# Mutating a minibinder against a Thermotogota phosphoesterase domain

A tryptophan in a surface loop is the most distinctive residue of this site, which also includes several histidines and a short helix. The target is a calcineurin-like phosphoesterase domain-containing protein from Thermotogota, possibly represented by a single domain, and the binder has 94 residues. All structures and outcomes here are computed, and real binding may differ.

Target: MKFLFVSDLHFTHVFLRGLERIAKEFDVLINCGDICGITSPFKKTHPEDLKEYLEFMDSLGIDHYFIFGNDDYVFEYHPRHLSEPREIDGIWLVPFEYVPTTPFNTNREKTEEELKRMLEEMEPPTPFIFVSHAPPFGILDVGGRSMKHLGSVAIREFVFEKRPLLHAFGHIHESPGHEIWNGIHFINCSWGNAFLVEIEEGNIIEVKRYQLDLLV

Starting binder: MSDIELDIDLDDDDETKIEKLIEYFKERYKFREDEDEIPEEIAEAIKKMSPELLKKVLKALLKEIDQYGSAASKYFNKYYDVIMESYEKKKEEQ

Folding the sequences together gives this model.
Amino acid sequence: MKFLFVSDLHFTHVFLRGLERIAKEFDVLINCGDICGITSPFKKTHPEDLKEYLEFMDSLGIDHYFIFGNDDYVFEYHPRHLSEPREIDGIWLVPFEYVPTTPFNTNREKTEEELKRMLEEMEPPTPFIFVSHAPPFGILDVGGRSMKHLGSVAIREFVFEKRPLLHAFGHIHESPGHEIWNGIHFINCSWGNAFLVEIEEGNIIEVKRYQLDLLV
Amino acid sequence: MSDIELDIDLDDDDETKIEKLIEYFKERYKFREDEDEIPEEIAEAIKKMSPELLKKVLKALLKEIDQYGSAASKYFNKYYDVIMESYEKKKEEQ
Repeated sequence: MKFLFVSDLHFTHVFLRGLERIAKEFDVLINCGDICGITSPFKKTHPEDLKEYLEFMDSLGIDHYFIFGNDDYVFEYHPRHLSEPREIDGIWLVPFEYVPTTPFNTNREKTEEELKRMLEEMEPPTPFIFVSHAPPFGILDVGGRSMKHLGSVAIREFVFEKRPLLHAFGHIHESPGHEIWNGIHFINCSWGNAFLVEIEEGNIIEVKRYQLDLLV
Repeated sequence: MSDIELDIDLDDDDETKIEKLIEYFKERYKFREDEDEIPEEIAEAIKKMSPELLKKVLKALLKEIDQYGSAASKYFNKYYDVIMESYEKKKEEQ
């Protein structure tokens, strides 16, 4: 099974064209949030972009699921929205859409205490891929003006306790990449950095990175 | 912002054309103009560029977007769509 992970596309046309170039290279696409675009100066949100994104994915025949990010001001049900754990080819996709607080007071922001309480109540089925918008503290999470670790301690503790095969996320555009810590794979697939993950019999056998803007 | 105008000359070399367009893009974004379409003057200049120059312009604009982050995505799309429409049309003529 070949999963493609993307995040933080923000309805950026060059990235969507890049997805078109590789639409036949994977079996299912997982979008880790911030699908919708934003505009300056006041960070105006564009929830209408979701409909156009979904139509584009349908036009390419892509099988896909998504979670929302903090810039996605959409609250309506959609069958492709990964709102609860879903099993694909013997692997559970376990979503978590909440992020640490930001200076911008965006959607789905929670304090670390709130994140911890929510995560403590989860009993993920196994084996699983953890799909969150926000990164774990200390792994692929350096960003912002001060270039500091911006990930969640609560998310980090959950991941190392529950031990998914893979933790896929975005949110922090400055730190895309792939790391392995204590046998757990971590990917930050934000801002045009797509990751193809091949899984066979519960094992990750390949991780391949695409830069979507370079494909067009 | 009557003083922000693009002055691309057909006789300008490729580097000068890129620099002028990028400077225009940055000045329009700096003043936070959120327009539905790019100016027709800019669109016409883009339509006159070679496919090779259009790819260089696109690369330069993408570099500027990395400086501004996701808040520039919708603004960038306006330029991207015109550039790629012109590029694809010219490649079809080959």

Each step mutates the incumbent, the best design so far. Mutated residues belong to the binder, and their contact partners to the target.

## Serine 73 to methionine

This variant is predicted to associate far less readily than the starting design. Ser73, in helix 4, hydrogen-bonds to target Thr12, whereas methionine leaves no reliable binding pose. It lacks the hydroxyl and is probably too long for the space.

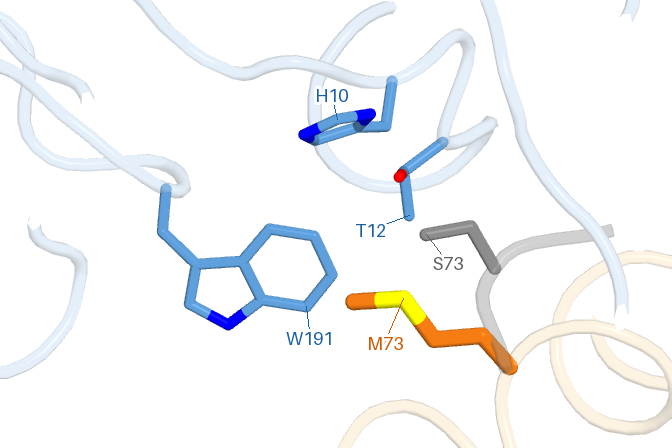
Serine 73 (old, gray) to methionine (new, orange), overlaid on the earlier pose with target His10, Thr12 and Trp191 (blue). Here and below, any dashes link polar atoms that lie close in one sampled model; a bond that most other predictions lack is treated as absent in the text.

## Tyrosine 80 to lysine

The variant is expected to lose much of its affinity. Tyr80, also in helix 4, lies against target His13, Val14 and Arg17; with lysine, the complex becomes uncertain. A flexible cation beside an arginine seems a poor substitute for a ring.

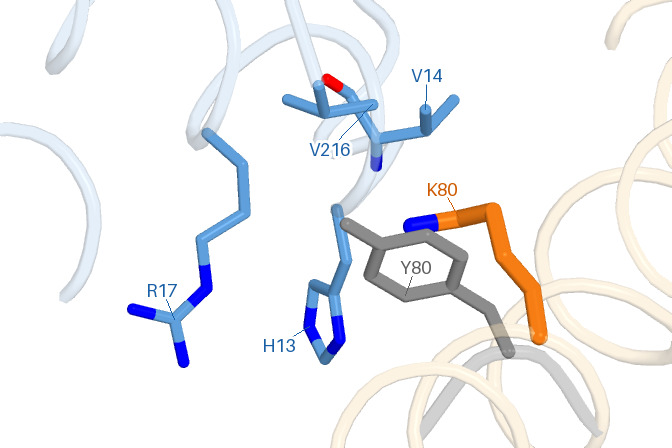
Tyrosine 80 to lysine, overlaid on the earlier pose with target His13, Val14, Arg17 and Val216.

## Tyrosine 80 to proline

Proline falls far short of the incumbent in the prediction. No dependable pose emerges, plausibly because it both removes the ring covering target His13, Val14 and Arg17 and disrupts helix 4.

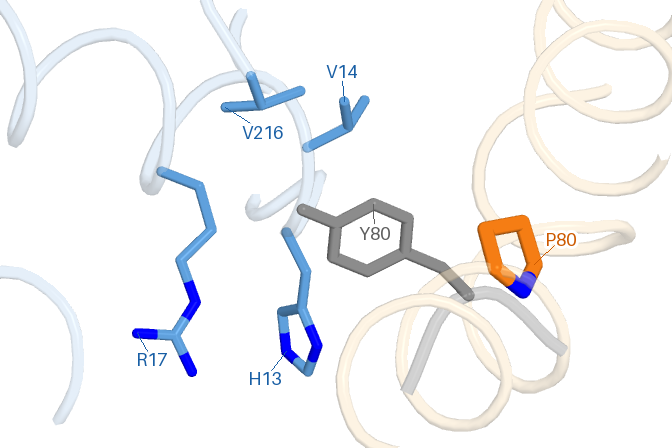
Tyrosine 80 to proline, overlaid on the earlier pose with target His13, Val14, Arg17 and Val216.

## Glycine 69 to aspartate

Modelled association is much poorer. Gly69, in the loop before helix 4, only grazes target Trp191, yet aspartate leaves the binder's placement unresolved. The turn may need a backbone shape that glycine adopts most easily.

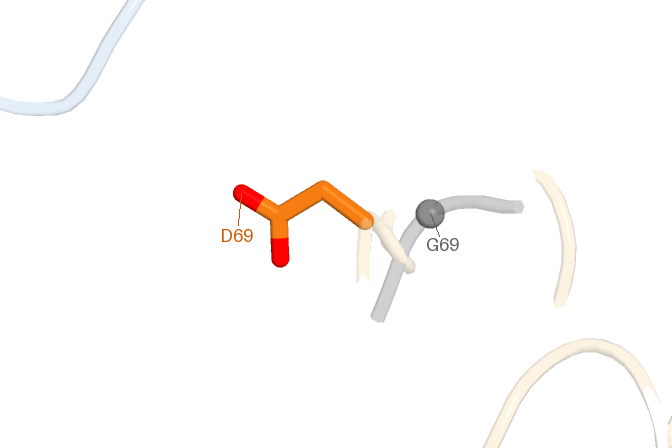
Glycine 69 to aspartate, overlaid on the earlier pose.

## Aspartate 66 to methionine and tyrosine 80 to phenylalanine

This pair is predicted to gain affinity and becomes the incumbent. In helix 3, Asp66 hydrogen-bonds to target Trp191, whereas Met66 packs against Phe15, Trp191 and Asp213. Phe80 keeps the tyrosine's partners and adds Val216, while binder Ser73 now touches Trp191. Broader nonpolar packing is a likely cause, though neither mutation can be credited alone.

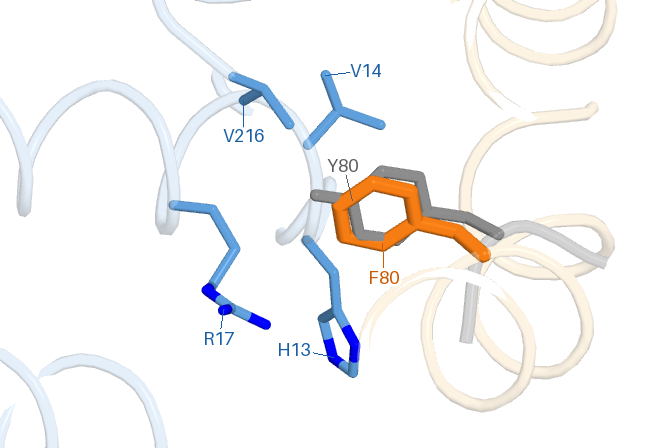
Tyrosine 80 to phenylalanine, with target His13, Val14, Arg17 and Val216.

## Serine 70 to threonine and aspartate 81 to leucine

The computed result is far below the incumbent's. Loop residue Ser70 rests on target His10 and Trp191, and Asp81 in helix 4 hydrogen-bonds to His13. The variant has no reliable pose. Branching at 70, the lost hydrogen bond at 81, or both could be responsible.

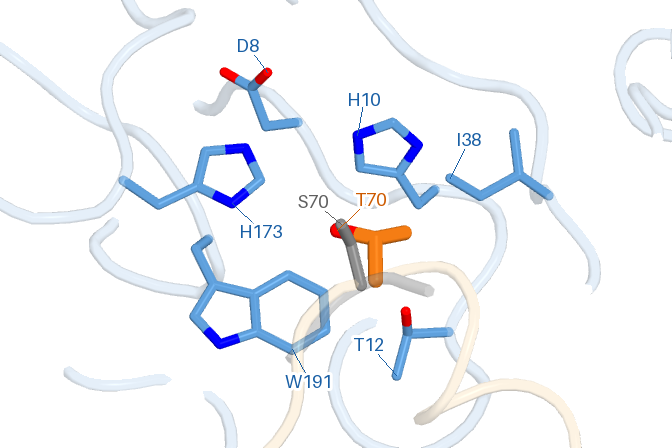
Serine 70 to threonine, overlaid on the earlier pose with target His10, Thr12, His173 and Trp191.

## Phenylalanine 80 to aspartate and glutamate 88 to tyrosine

The variant is predicted to associate far less readily, and its placement is uncertain. It gives up both the ring at 80 and the salt bridges from Glu88, further along helix 4, to target Arg17 and Arg21. Either loss might suffice.

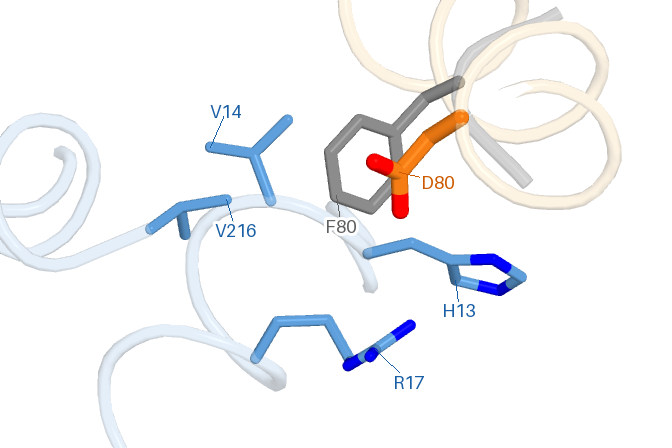
Phenylalanine 80 to aspartate, overlaid on the earlier pose with target His13, Val14, Arg17 and Val216.

## Methionine 66 to tyrosine and serine 73 to histidine

A large loss of affinity is expected. Tyr66 keeps target Trp191 but trades Phe15 and Asp213 for His173. His73 still hydrogen-bonds to Thr12, adds a bond to the His10 backbone and reaches Gly37 and Ile38. Meanwhile, binder residues 70 and 73 leave Trp191, and Lys74 leaves Gly37. One or both rings may push neighbouring residues out of place.

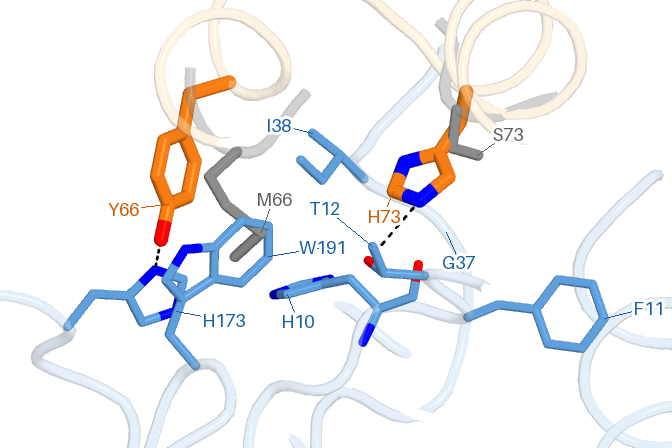
Serine 73 to histidine and methionine 66 to tyrosine, with the old binder overlaid on the new pose near target His10, Thr12, His173 and Trp191.

## Serine 70 to proline

Proline outperforms the incumbent in the prediction and is carried forward. It retains serine's contacts with target His10 and Trp191 and adds His173. Its compact ring probably fits well among these aromatic side chains and may stiffen the loop leading into helix 4.

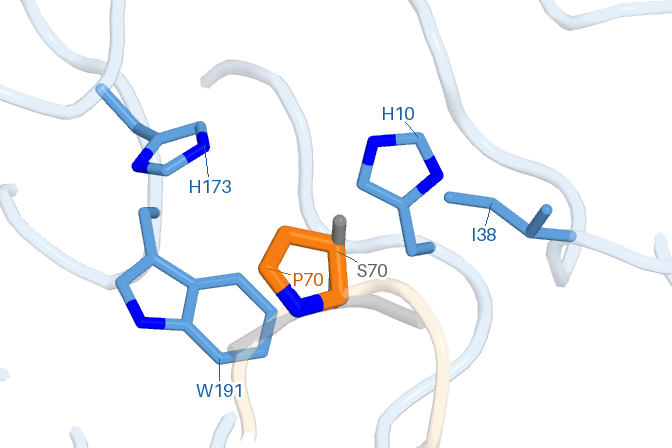
Serine 70 to proline, with target His10, Ile38, His173 and Trp191.

## Proline 39 to alanine

Predicted association is much weaker, with no dependable pose. Pro39 lies in a loop and has no persistent target contact, so the interface offers no explanation. It may support the binder's own fold.

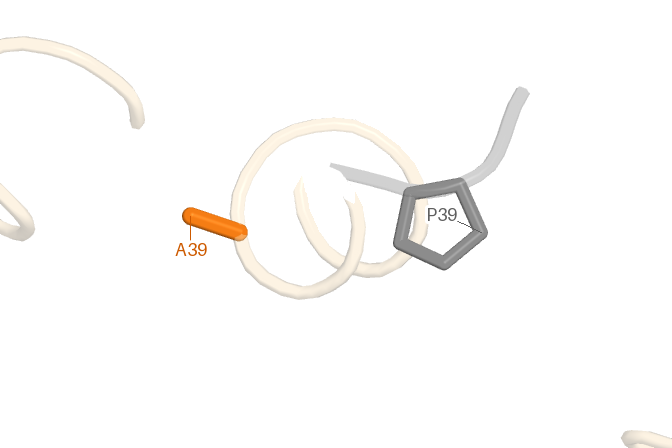
Proline 39 to alanine, overlaid on the earlier pose.

## Serine 73 to threonine and lysine 74 to tyrosine

The variant is expected to lose affinity. Thr73 keeps the hydrogen bond to target Thr12 but not the Trp191 contact. Tyr74 stays against Gly37 and Thr39 and reaches His46, replacing the salt bridge to Asp49 with a hydrogen bond. Binder Pro70 gains Ile38, but Met66 loses Asp213 and Asn77 loses its bond to the His13 side chain. The added packing apparently fails to offset these losses.

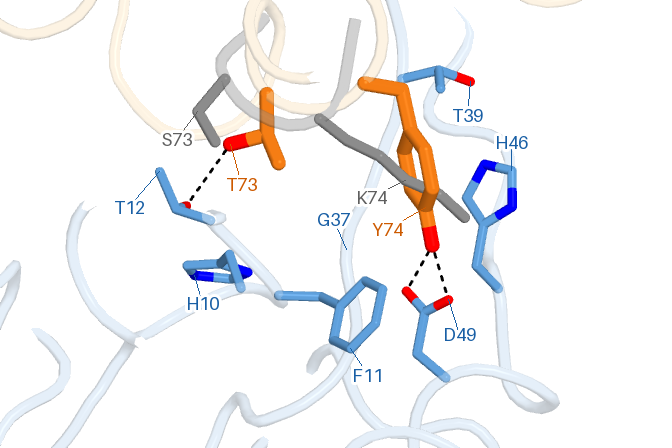
Lysine 74 to tyrosine and serine 73 to threonine, with target Thr12, Gly37, Thr39, His46 and Asp49.

## Alanine 71 to glutamate

The modelled variant roughly matches the incumbent, which is retained. Loop residue Ala71 merely brushes target Ile38, whereas Glu71 packs against Ile38 and Lys43 and hydrogen-bonds to Ser40. These bonds may only replace ones otherwise made with water.

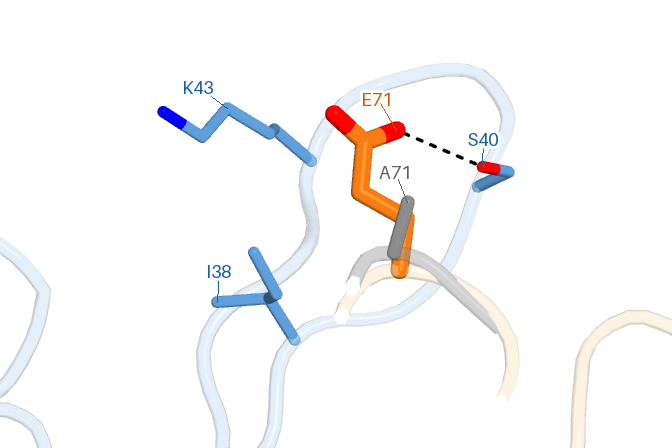
Alanine 71 to glutamate, with target Ile38, Ser40 and Lys43.

## Tyrosine 75 to phenylalanine

This variant is predicted to associate about as readily as the incumbent and is not adopted. Neither ring at this helix 4 position makes lasting target contact, so the hydroxyl appears dispensable.

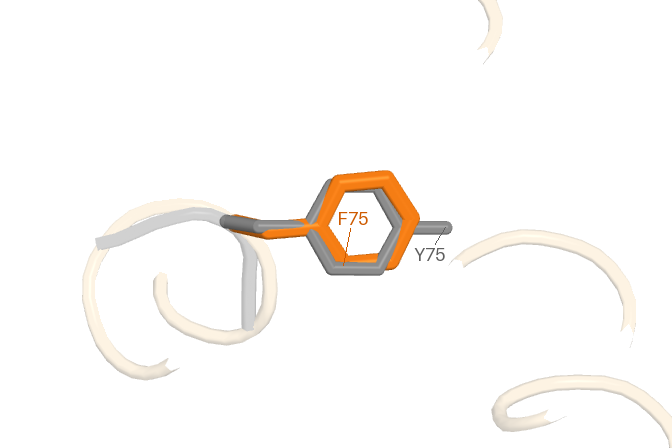
Tyrosine 75 to phenylalanine.

## Phenylalanine 80 to histidine

Expected affinity drops sharply. His80 still touches target His13 and Val14 but loses Arg17 and Val216, and binder Met66 loses Asp213. A smaller, more polar ring seems unable to cover the patch.

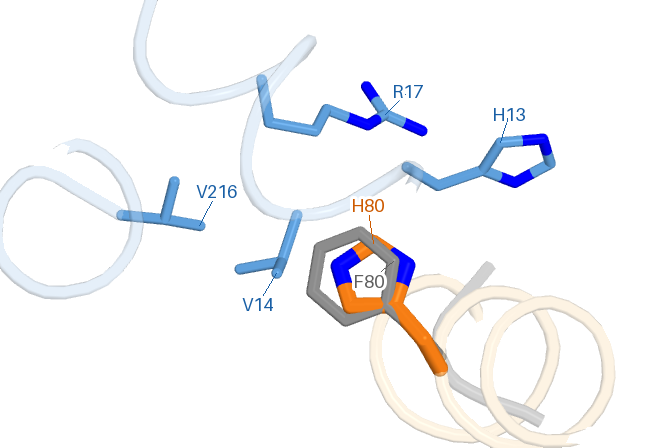
Phenylalanine 80 to histidine, with target His13, Val14, Arg17 and Val216.

## Isoleucine 8 to leucine

The prediction puts this variant about level with the incumbent, which stays. It exchanges similar hydrophobic side chains in a loop, and neither consistently touches the target.

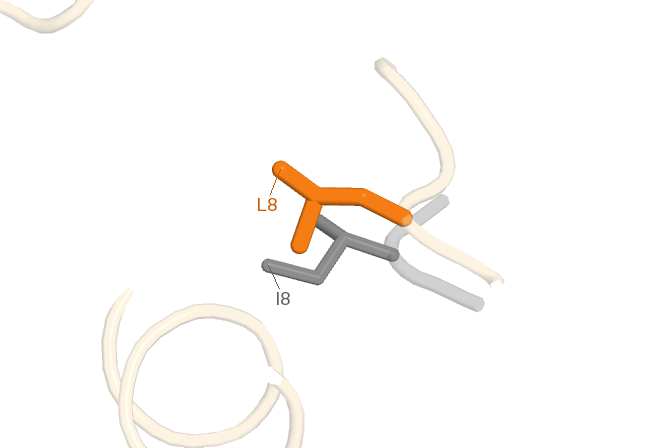
Isoleucine 8 to leucine.

## Leucine 58 to alanine

The variant is predicted to associate less readily. Leu58, in helix 3, lightly touches target Val216, and alanine does not. Binder Phe80 loses His13 and Met84 loses Val216, although Leu62 gains Asp213 and Asp81 forms a salt bridge with Arg17. The leucine may brace the helices that present these residues.

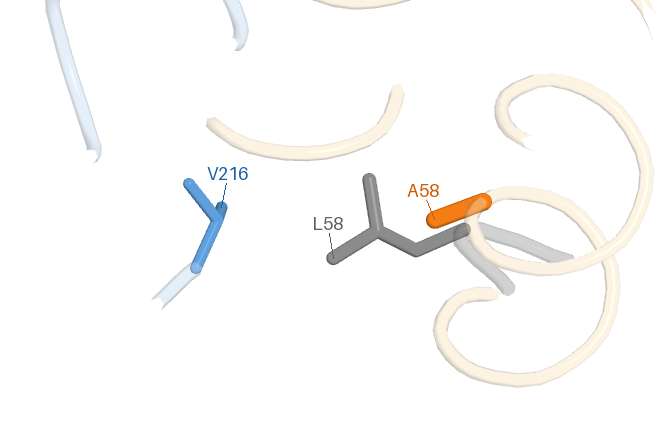
Leucine 58 to alanine, with target Val216.

## Phenylalanine 80 to leucine

A steep fall in affinity is predicted. Leu80 retains only target Val14, giving up His13, Arg17 and Val216. Hydrophobicity alone seems insufficient; together with the earlier mutations here, this suggests a need for a broad aromatic face.

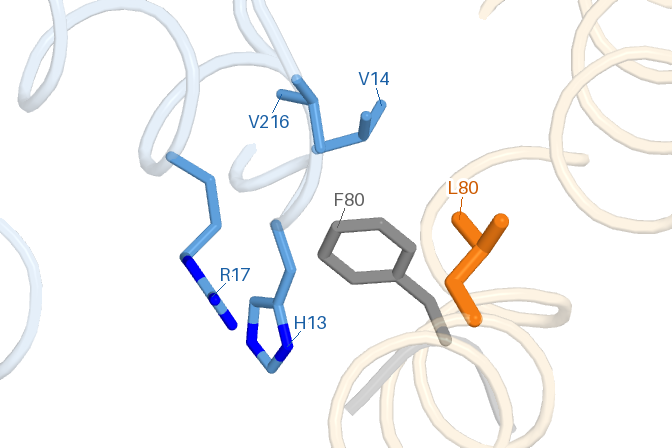
Phenylalanine 80 to leucine, with target His13, Val14, Arg17 and Val216.

## Aspartate 81 to tyrosine

The modelled variant underperforms the incumbent by a wide margin. Asp81 hydrogen-bonds to target His13, and tyrosine leaves no reliable pose. This echoes the pair containing Leu81 and suggests that His13 prefers a short polar partner.

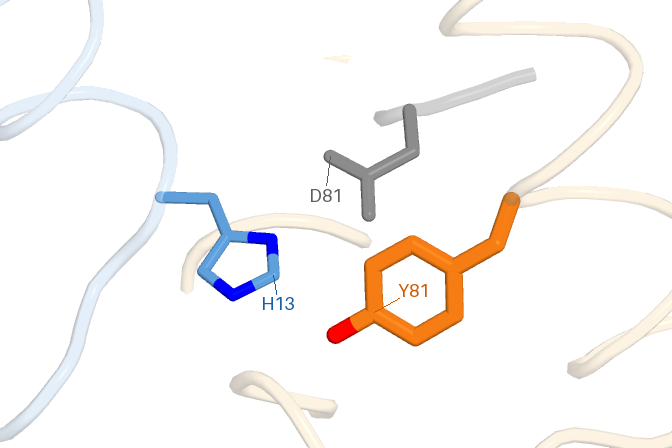
Aspartate 81 to tyrosine, overlaid on the earlier pose with target His13.

## The resulting design

The best design carries aspartate 66 to methionine, serine 70 to proline and tyrosine 80 to phenylalanine. It is predicted to bind far better than the starting design, with a confidently modelled interface.

Final binder: MSDIELDIDLDDDDETKIEKLIEYFKERYKFREDEDEIPEEIAEAIKKMSPELLKKVLKALLKEIMQYGPAASKYFNKYFDVIMESYEKKKEEQ

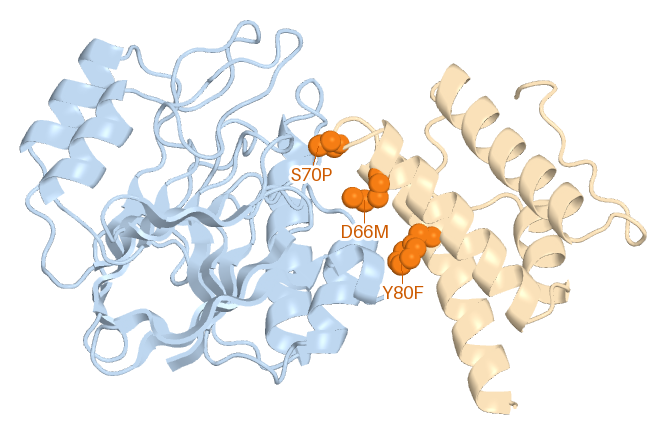
The final complex, with the target pale blue, the binder pale orange and side chains that differ from the start as orange spheres.

## What the target wants from a binder

The predictions favor compact or flexible nonpolar packing around target Trp191, supplied by binder Pro70 and Met66, the latter adopted only as part of a pair. Across target His13, Val14, Arg17 and Val216 they favor a large aromatic ring at position 80, with Leu62 and Met84 packing nearby.

The favored polar contacts join binder Ser73 to target Thr12, Asp81 to His13, and Asn77 to His13 and the adjoining backbone. Binder Lys74 and Glu88 form salt bridges with target Asp49 and Arg17. Of these binder residues, only Ser73 and Asp81 are tested alone.

The predictions argue against bulk at 73 or 81, against charged, smaller or aliphatic replacements at 80, and against disturbing Gly69, Pro39 or Leu58, despite their slight or absent target contact. Positions 8, 71 and 75 tolerate the mutations tried, but the new contacts at 71 bring no clear predicted gain.